The target is the FKBP-type PPIase domain of trigger factor from Hyphomonas neptunium: GDAVIVDFVGKIDGEAFEGGTAEQQSVVLGANRFIPGFEEQLLGVKAGEEKELNVSFPEDYPAANLAGKAAVFETKIHEVRAPQTP

The starting design is a 92-residue minibinder: SSREEFERLKREAREVFEEAIEVARDPEKSRESKRFFLLMANGRHIEIYERVKKLPPEYREEFKRMYERHARRVLEVLEEEGYEDVELYEPR

Predicted starting complex, target first:
């Protein structure tokens, strides 16, 4: 599948949480491979786009401090591409 | 000392890899949650490497070699567990 290259900052109640901030991450888009809502909201994005993703961590999420919480991921899209280095 | 801080940062990065493997192998968690946890682990490594970059530059190559070695092992586990669609961070 296509990959999006993104920066993101995950926030719960407006506060960034540990591990929720990343740069230049390659996210391969596909139906429902990540937690609900994450990759679906990235479908159709364009390079240069900024978008807030509304995500709820499942109750079974491995990090107990995040499980069951609602988060907003502030994202910036760098590229949409097949496997190819810029 | 810079060396003591560097050894601490290497240990922290290895611990993140070890947690990733443990999560990937946990049959009690949904695959979607595990995939997202693995994506978030990249963020933890980015934060660690930013601290490495504040140390003398010669530590960067040593960190990258250690990182690549562990990442290769982790990718093998991820492939075995069916997570080949999740990419790991590469320090630059």
């Amino acid at each position: 599948g296509d990959a999006v290259i993104v920066d993101f900052v995950g926030k719960i109640d407006g506060e960034a949480f540990e591990g929720g901030t990343a740069e230049q991450q390659s996210v391969v888009l596909g139906a429902n491979r990540f937690i609900p809502g994450f990759e679906e909201q990235l479908l159709g994005v364009k390079a240069g786009e900024e978008k807030e993703l509304n995500v709820s961590f499942p109750e079974d999420y491995p990090a107990a401090n995040l499980a069951g919480k609602a988060a907003v991921f502030e994202t910036k899209i760098h590229e949409v591409r097949a496997p190819q280095t810029p | 000392s810079s060396r003591e801080e560097f050894e601490r940062l290497k240990r922290e990065a290895r611990e993140v890899f070890e947690e990733a493997i443990e999560v990937a192998r946990d049959p009690e968690k949904s695959r979607e949650s595990k995939r997202f946890f693995l994506l978030m682990a990249n963020g933890r490594h980015i934060e660690i490497y930013e601290r490495v970059k504040k140390l003398p530059p010669e530590y960067r190559e040593e960190f990258k070699r250690m990182y690549e070695r562990h990442a290769r092992r982790v990718l093998e586990v991820l492939e075995e567990e069916g997570y080949e669609d999740v990419e790991l961070y590469e320090p630059r």

The site is a hydrophobic patch that includes target Phe8, Phe34, Ile35, Phe57, Tyr61 and Phe73, bordered by polar residues such as Gln25, Arg33 and Asp60. The binder lays its second helix across it. Every structure and binding change here comes from a computational prediction, not a measurement.

Each candidate mutates the working design, the best binder so far.

## Candidate 1

Binder Arg35, on the second helix, rests against target Arg33 and Phe34. Is the R35W variant predicted to outperform the starting design?

Result: Yes, it is predicted to bind better, and R35W is carried forward. Tryptophan touches the same two residues, probably offering a broader surface while removing a positive charge beside target Arg33.

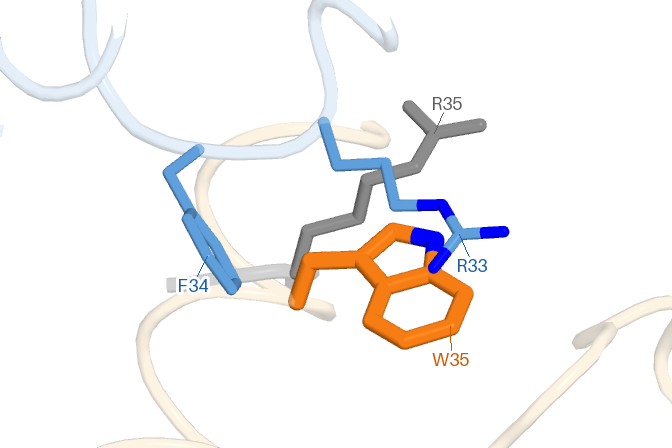
R35W, with the old side chain gray, the new one orange, and target Arg33 and Phe34 blue. Only one of the repeated predictions is pictured each time, with dashes for its possible hydrogen bonds; some don't hold up in repeat predictions, and the text doesn't count them.

## Candidate 2

Binder Phe36 sits in the hydrophobic patch, while Asn42, Glu47 and Glu84 hydrogen-bond to target Gln25, Gly19 and Arg33, respectively. How does a variant with F36M, N42S, E47T and E84I stack up against the working design?

Result: Far behind in predicted binding. No reliable pose emerges, and the loss cannot be assigned to any one mutation.

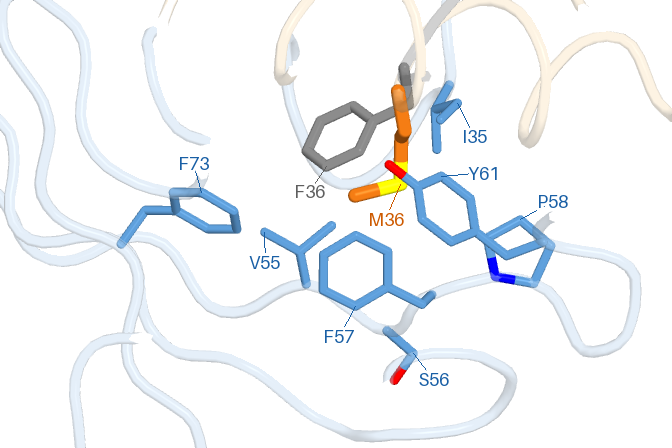
F36M among target Ile35, Phe57, Tyr61 and Phe73.

## Candidate 3

Binder Asn42 lies against target Gln25 and hydrogen-bonds to it. With N42S alone, is predicted binding tightened or loosened?

Result: Loosened, according to the model. Serine makes no lasting target contact, probably because it is too short to reach Gln25.

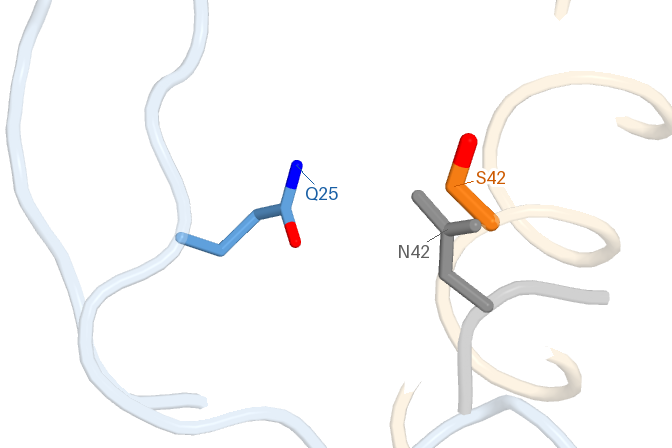
N42S beside target Gln25.

## Candidate 4

Binder Glu32, early in the second helix, touches target Phe34 and Ile35. Does the E32R variant outperform the working design?

Result: Yes, by a large predicted margin, and E32R is kept. Arginine hydrogen-bonds to the backbone of target Asn32 and Phe34, lies against Pro36, and forms salt bridges with Glu39 and Glu40. A long, positive hydrogen-bond donor seems well matched to this acidic edge. Elsewhere, binder Arg44 gains a salt bridge with target Glu18.

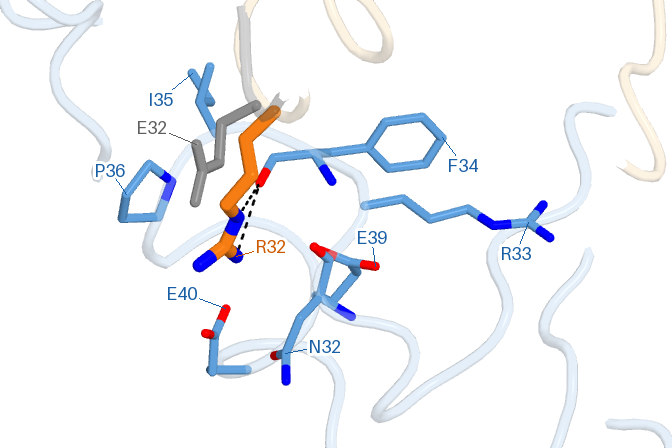
E32R with target Asn32, Phe34, Pro36, Glu39 and Glu40.

## Candidate 5

Glu84, in a binder loop, makes a backbone hydrogen bond with target Arg33. How does E84P compare with the working design?

Result: Far behind it, the model predicts. Proline has no steady contact with the target. Its ring restricts the backbone and removes the amide hydrogen, either of which could cost the loop its bond.

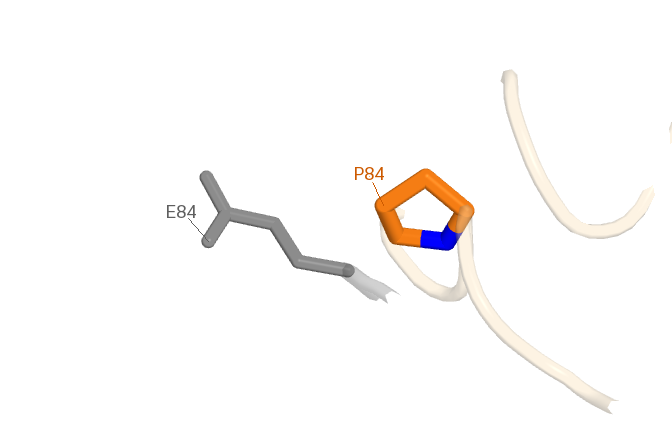
E84P, with no target residue near enough to draw.

## Candidate 6

Binder Arg32 bonds to the acidic edge, Leu39 touches target Phe8, Gln25, Phe34 and Phe38, binder Gly43 skims the target near Gly19, and binder Arg44 pairs with target Glu18. Do R32Y, L39F, G43A and R44H together tighten or loosen modelled binding?

Result: They loosen it greatly in the model. Binder Tyr32 touches only target Pro36, and binder His44 just grazes target Gly19. Binder Phe39 and Ala43 both meet target Phe8. Losing both arginines' salt bridges is a plausible cause, though no mutation is isolated.

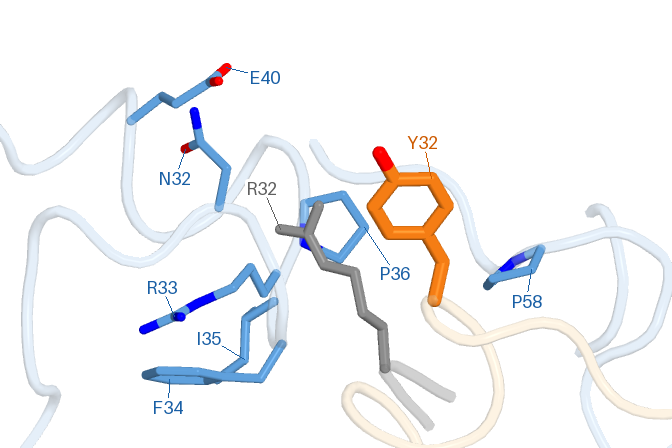
R32Y with target Asn32, Phe34, Pro36 and Glu40.

## Candidate 7

Between binder Arg32 at the acidic edge and Gly43 near the target's Gly19 loop, binder Ser33 touches target Tyr61 and binder Met40 touches target Phe8 and Phe73. Does combining R32P, S33F, M40P and G43N improve on the working design?

Result: No, it is predicted to do far worse, with no dependable pose. Two prolines could disrupt the contact helix, but their effects are mixed with the other changes.

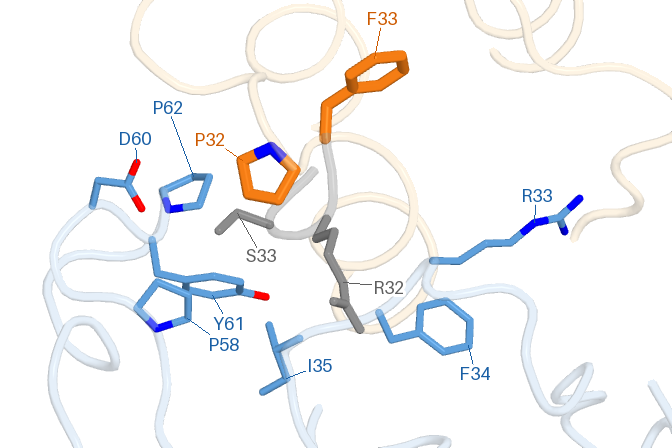
R32P and S33F laid onto the earlier pose, near target Arg33, Phe34, Asp60 and Tyr61.

## Candidate 8

Binder Met40 reaches from mid-helix to the rings of target Phe8 and Phe73. Where does M40P alone stand against the working design?

Result: Far behind in the prediction, and the model cannot place it with confidence. This single proline is enough, probably because it breaks the helix's backbone hydrogen bonding in the middle of the interface.

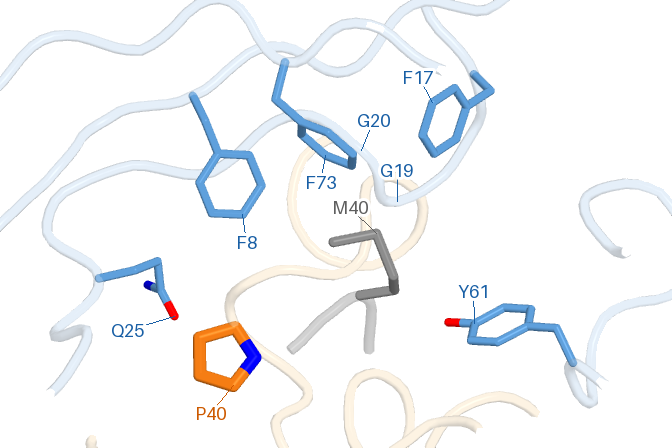
M40P laid onto the earlier pose, near target Phe8, Gly19 and Phe73.

## Candidate 9

Binder Met40 contacts target Phe8 and Phe73, and binder Gly43 brushes target Gly19, Thr21 and Ala22. Ala20 and Glu68, on the binder's first and third helices, have no steady target contact. With A20M, M40V, G43N and E68R, is predicted binding tightened or loosened?

Result: Tightened, by the model's estimate, and all four join the working design. Binder Asn43 hydrogen-bonds to the backbone of target Gly19 and Thr21, and binder Val40 rests on that same glycine. The other two stay off the interface. Binder Phe36 also gains a backbone bond to target Arg33. Gripping the target's Gly19 loop may explain the gain, but the credit belongs to the set.

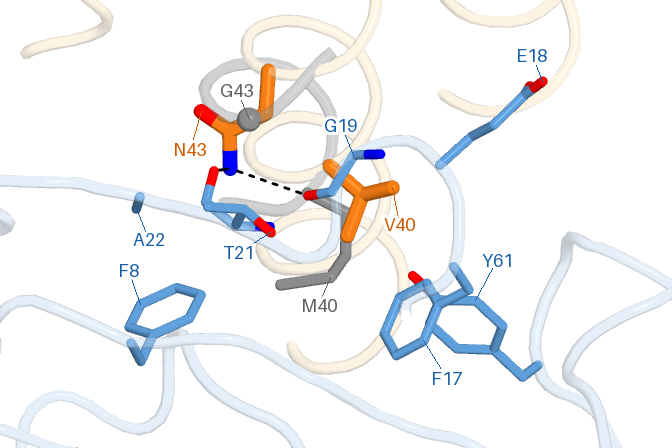
M40V and G43N with target Phe8, Gly19, Thr21 and Ala22.

## Candidate 10

Binder Arg32 now hydrogen-bonds to target Asn32 and Phe34, touches Pro36 and pairs with Glu40. Does the R32K variant outperform the working design?

Result: No, its predicted binding is much weaker. Lysine only leans on target Asn32. Charge alone appears insufficient, since arginine's flat guanidinium group can bond to several spaced partners at once.

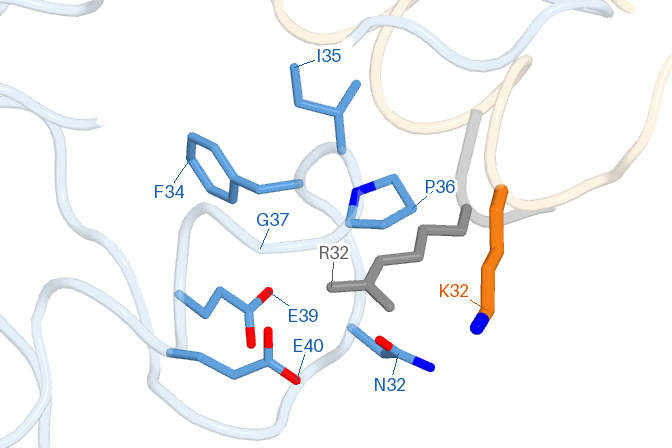
R32K with target Asn32, Phe34, Pro36 and Glu40.

## Candidate 11

Binder Arg32 holds the acidic edge, Ser33 and Phe37 both touch target Tyr61, and binder Val40 meets target Gly19. How does a variant with R32S, S33A, F37Y and V40P stack up?

Result: Far behind in computed binding, without a trustworthy pose. Losing the arginine and placing proline mid-helix are both likely contributors, so little can be learned about S33A or F37Y.

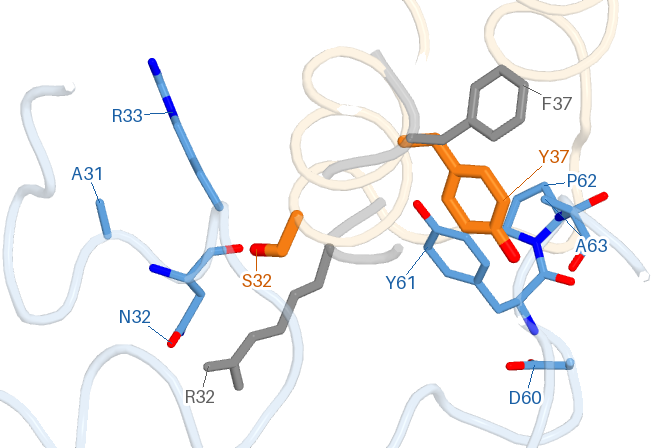
R32S and F37Y laid onto the earlier pose, near target Asn32, Arg33, Tyr61 and Pro62.

## Candidate 12

Binder Trp35 lies against target Arg33. Does W35K tighten or loosen predicted binding?

Result: It loosens it, going by the model. Lysine puts a positive charge near target Arg33, and a new salt bridge from binder Asp85 to that arginine does not make up the difference. Repulsion and lost ring packing would explain why both lysine and arginine trail tryptophan here.

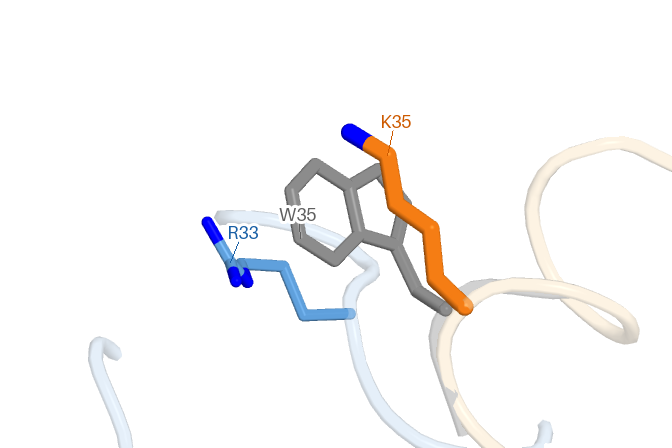
W35K beside target Arg33.

## Candidate 13

Binder Phe36 nestles among target Phe34, Ile35, Phe57, Tyr61 and Phe73. Does F36W improve on the working design?

Result: No, it is predicted to fall far short. The pose is uncertain, so contacts offer no explanation, though the larger ring may not fit the pocket.

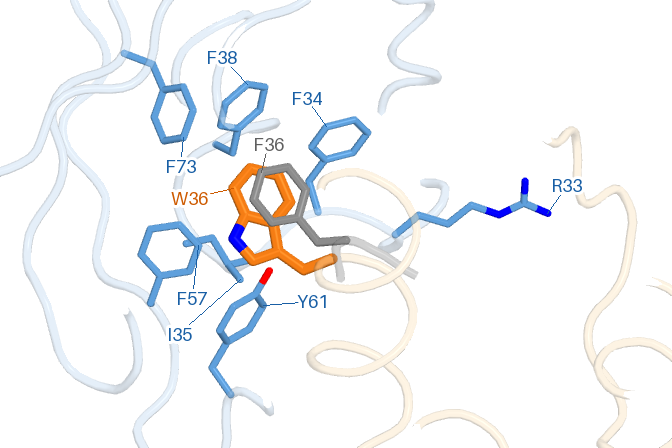
F36W with target Phe34, Ile35, Phe57, Tyr61 and Phe73.

## Candidate 14

Lys10, on the binder's first helix, makes no lasting target contact. How does K10L compare with the working design?

Result: Roughly level in the prediction, and it is not kept. Leucine also stays clear of the target, which probably explains why little changes.

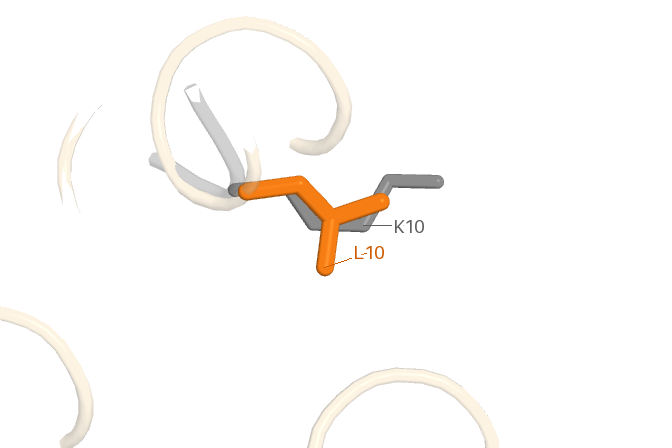
K10L, with no target residue near enough to draw.

## Candidate 15

Binder Phe36 occupies the hydrophobic pocket and shares a backbone hydrogen bond with target Arg33. With F36V, is modelled binding tightened or loosened?

Result: Greatly loosened, the model suggests. Valine keeps most of the pocket contacts but loses target Phe73 and the backbone bond. Binder Phe37 also loses its hydrogen bond to target Tyr61. With smaller and larger replacements both faring poorly, the pocket seems to select for phenylalanine's size and shape.

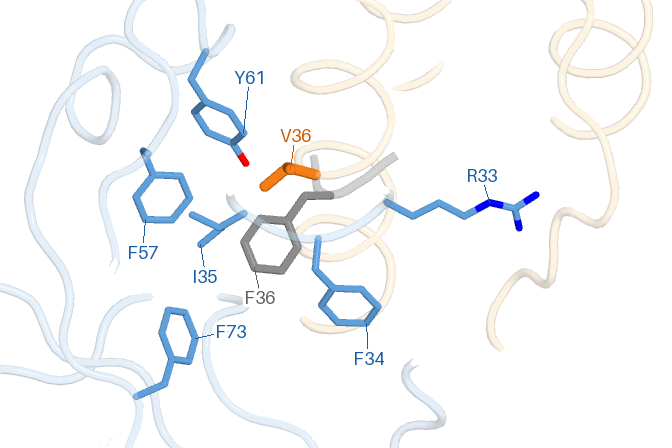
F36V with target Phe34, Ile35, Phe57, Tyr61 and Phe73.

## Candidate 16

Binder Leu39 sits against target Gln25 and Phe34. Does L39F alone outperform the working design?

Result: No, it is expected to bind far less well. Phenylalanine keeps both contacts and adds target Phe8, so the contacts do not explain the drop. The rigid ring may crowd the interface.

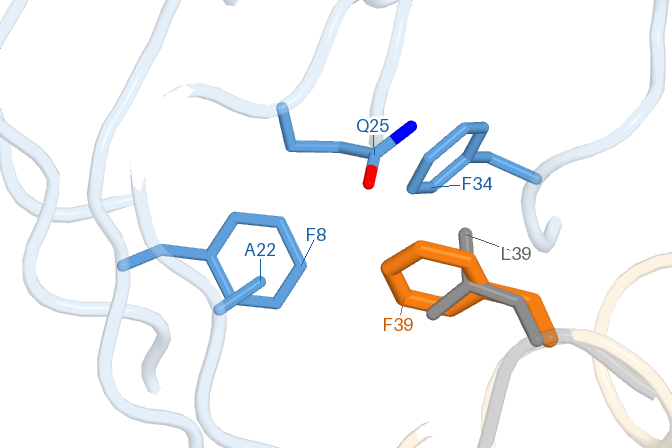
L39F with target Phe8, Ala22, Gln25 and Phe34.

## Candidate 17

Binder Arg44 touches target Glu18, now without a salt bridge. Where does R44Q stand against the working design?

Result: About level in predicted binding, so arginine stays. Glutamine makes the same contact, suggesting that a charge is not essential here.

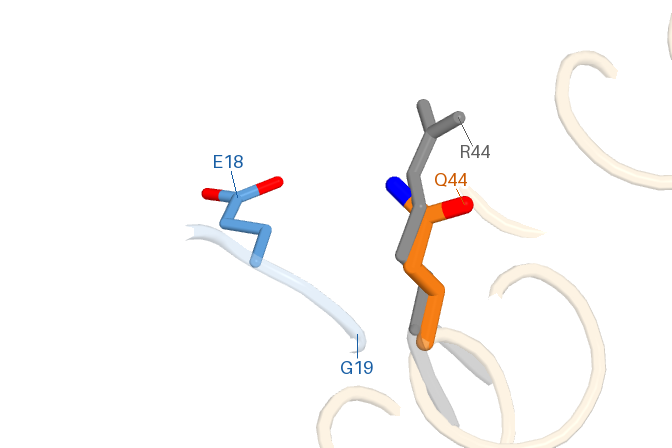
R44Q beside target Glu18 and Gly19.

## Candidate 18

Binder Arg32, Trp35, Phe37 and Asn43 engage target Glu40, Arg33, Tyr61 and the Gly19 loop, respectively. With R32A, W35K, F37N and N43V, is predicted binding tightened or loosened?

Result: Sharply loosened in the model, and the binder sits differently. Its Lys35 pairs with target Glu18 and its Val43 meets target Ile35, Pro58 and Tyr61, while its Ala32 and Asn37 make little or no contact. Removing several anchors together probably undoes the original pose.

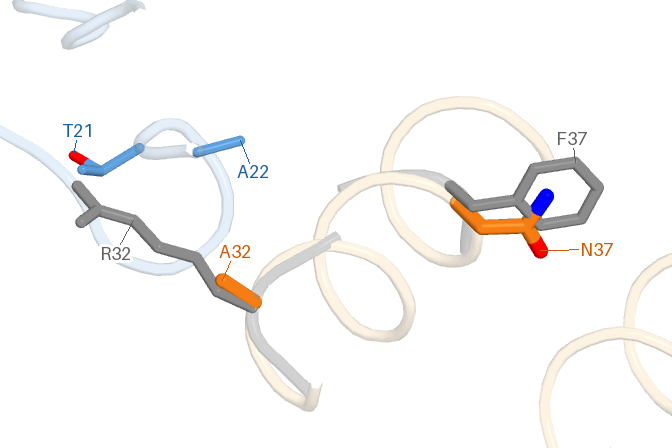
R32A and F37N, with the old binder laid onto the new pose, near target Thr21 and Ala22.

## Candidate 19

Binder Arg32 grips the acidic edge, Val40 and Glu47 contact target Gly19, and binder Glu84 now only grazes target Arg33. Does a variant with R32H, V40T, E47Q and E84Q outperform the working design?

Result: No, the prediction is far worse. Binder His32 touches only target Pro36, and binder Gln47 loses the hydrogen bond to the target's Gly19 backbone. The other two keep their predecessors' contacts. The missing arginine bonds are a likely cause, though not isolated here.

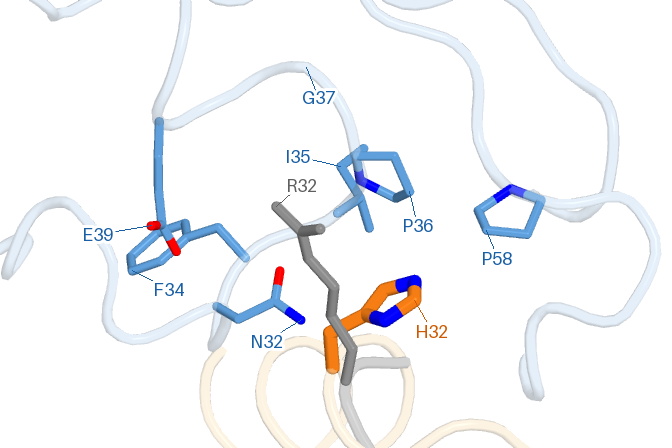
R32H with target Asn32, Phe34, Pro36 and Glu39.

## What the predictions favor

The best design is candidate 9, which carries A20M, E32R, R35W, M40V, G43N and E68R. It has a confidently modelled interface and is predicted to bind far better than the start.

Its sequence is: SSREEFERLKREAREVFEEMIEVARDPEKSRRSKWFFLLVANNRHIEIYERVKKLPPEYREEFKRMYRRHARRVLEVLEEEGYEDVELYEPR

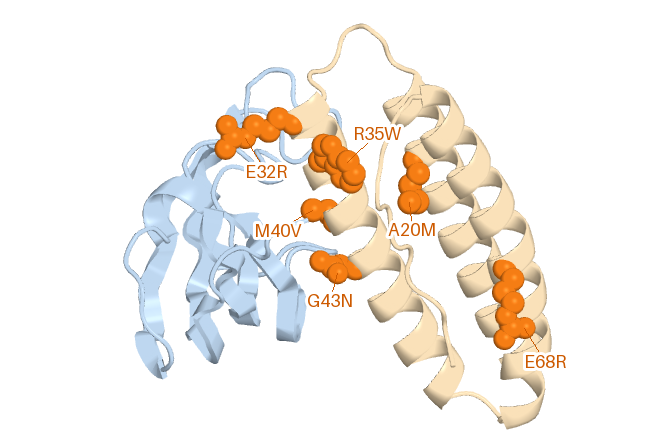
The final complex, with the target pale blue, the binder pale orange, and side chains that differ from the start as orange spheres.

The predictions favor an unbroken helix that seats binder Phe36 in the target's hydrophobic pocket, with leucine at 39 alongside. They favor arginine at binder position 32, where it reaches both target backbone and the acidic edge, and tryptophan at 35 against target Arg33. The best design also keeps binder Phe37 against target Tyr61, Pro62 and Ala63, though that position is never changed alone.

Farther along, binder Val40, Asn43 and Glu47 meet the target's Gly19 loop, the latter two through hydrogen bonds, but their individual worth is untested. Binder positions 10 and 44 tolerate the single changes tried.

On the binder, the predictions argue against proline at 40 or 84, serine at 42, a positive charge at 35, phenylalanine at 39, a larger or smaller side chain at 36, and even so mild a swap as lysine for arginine at 32.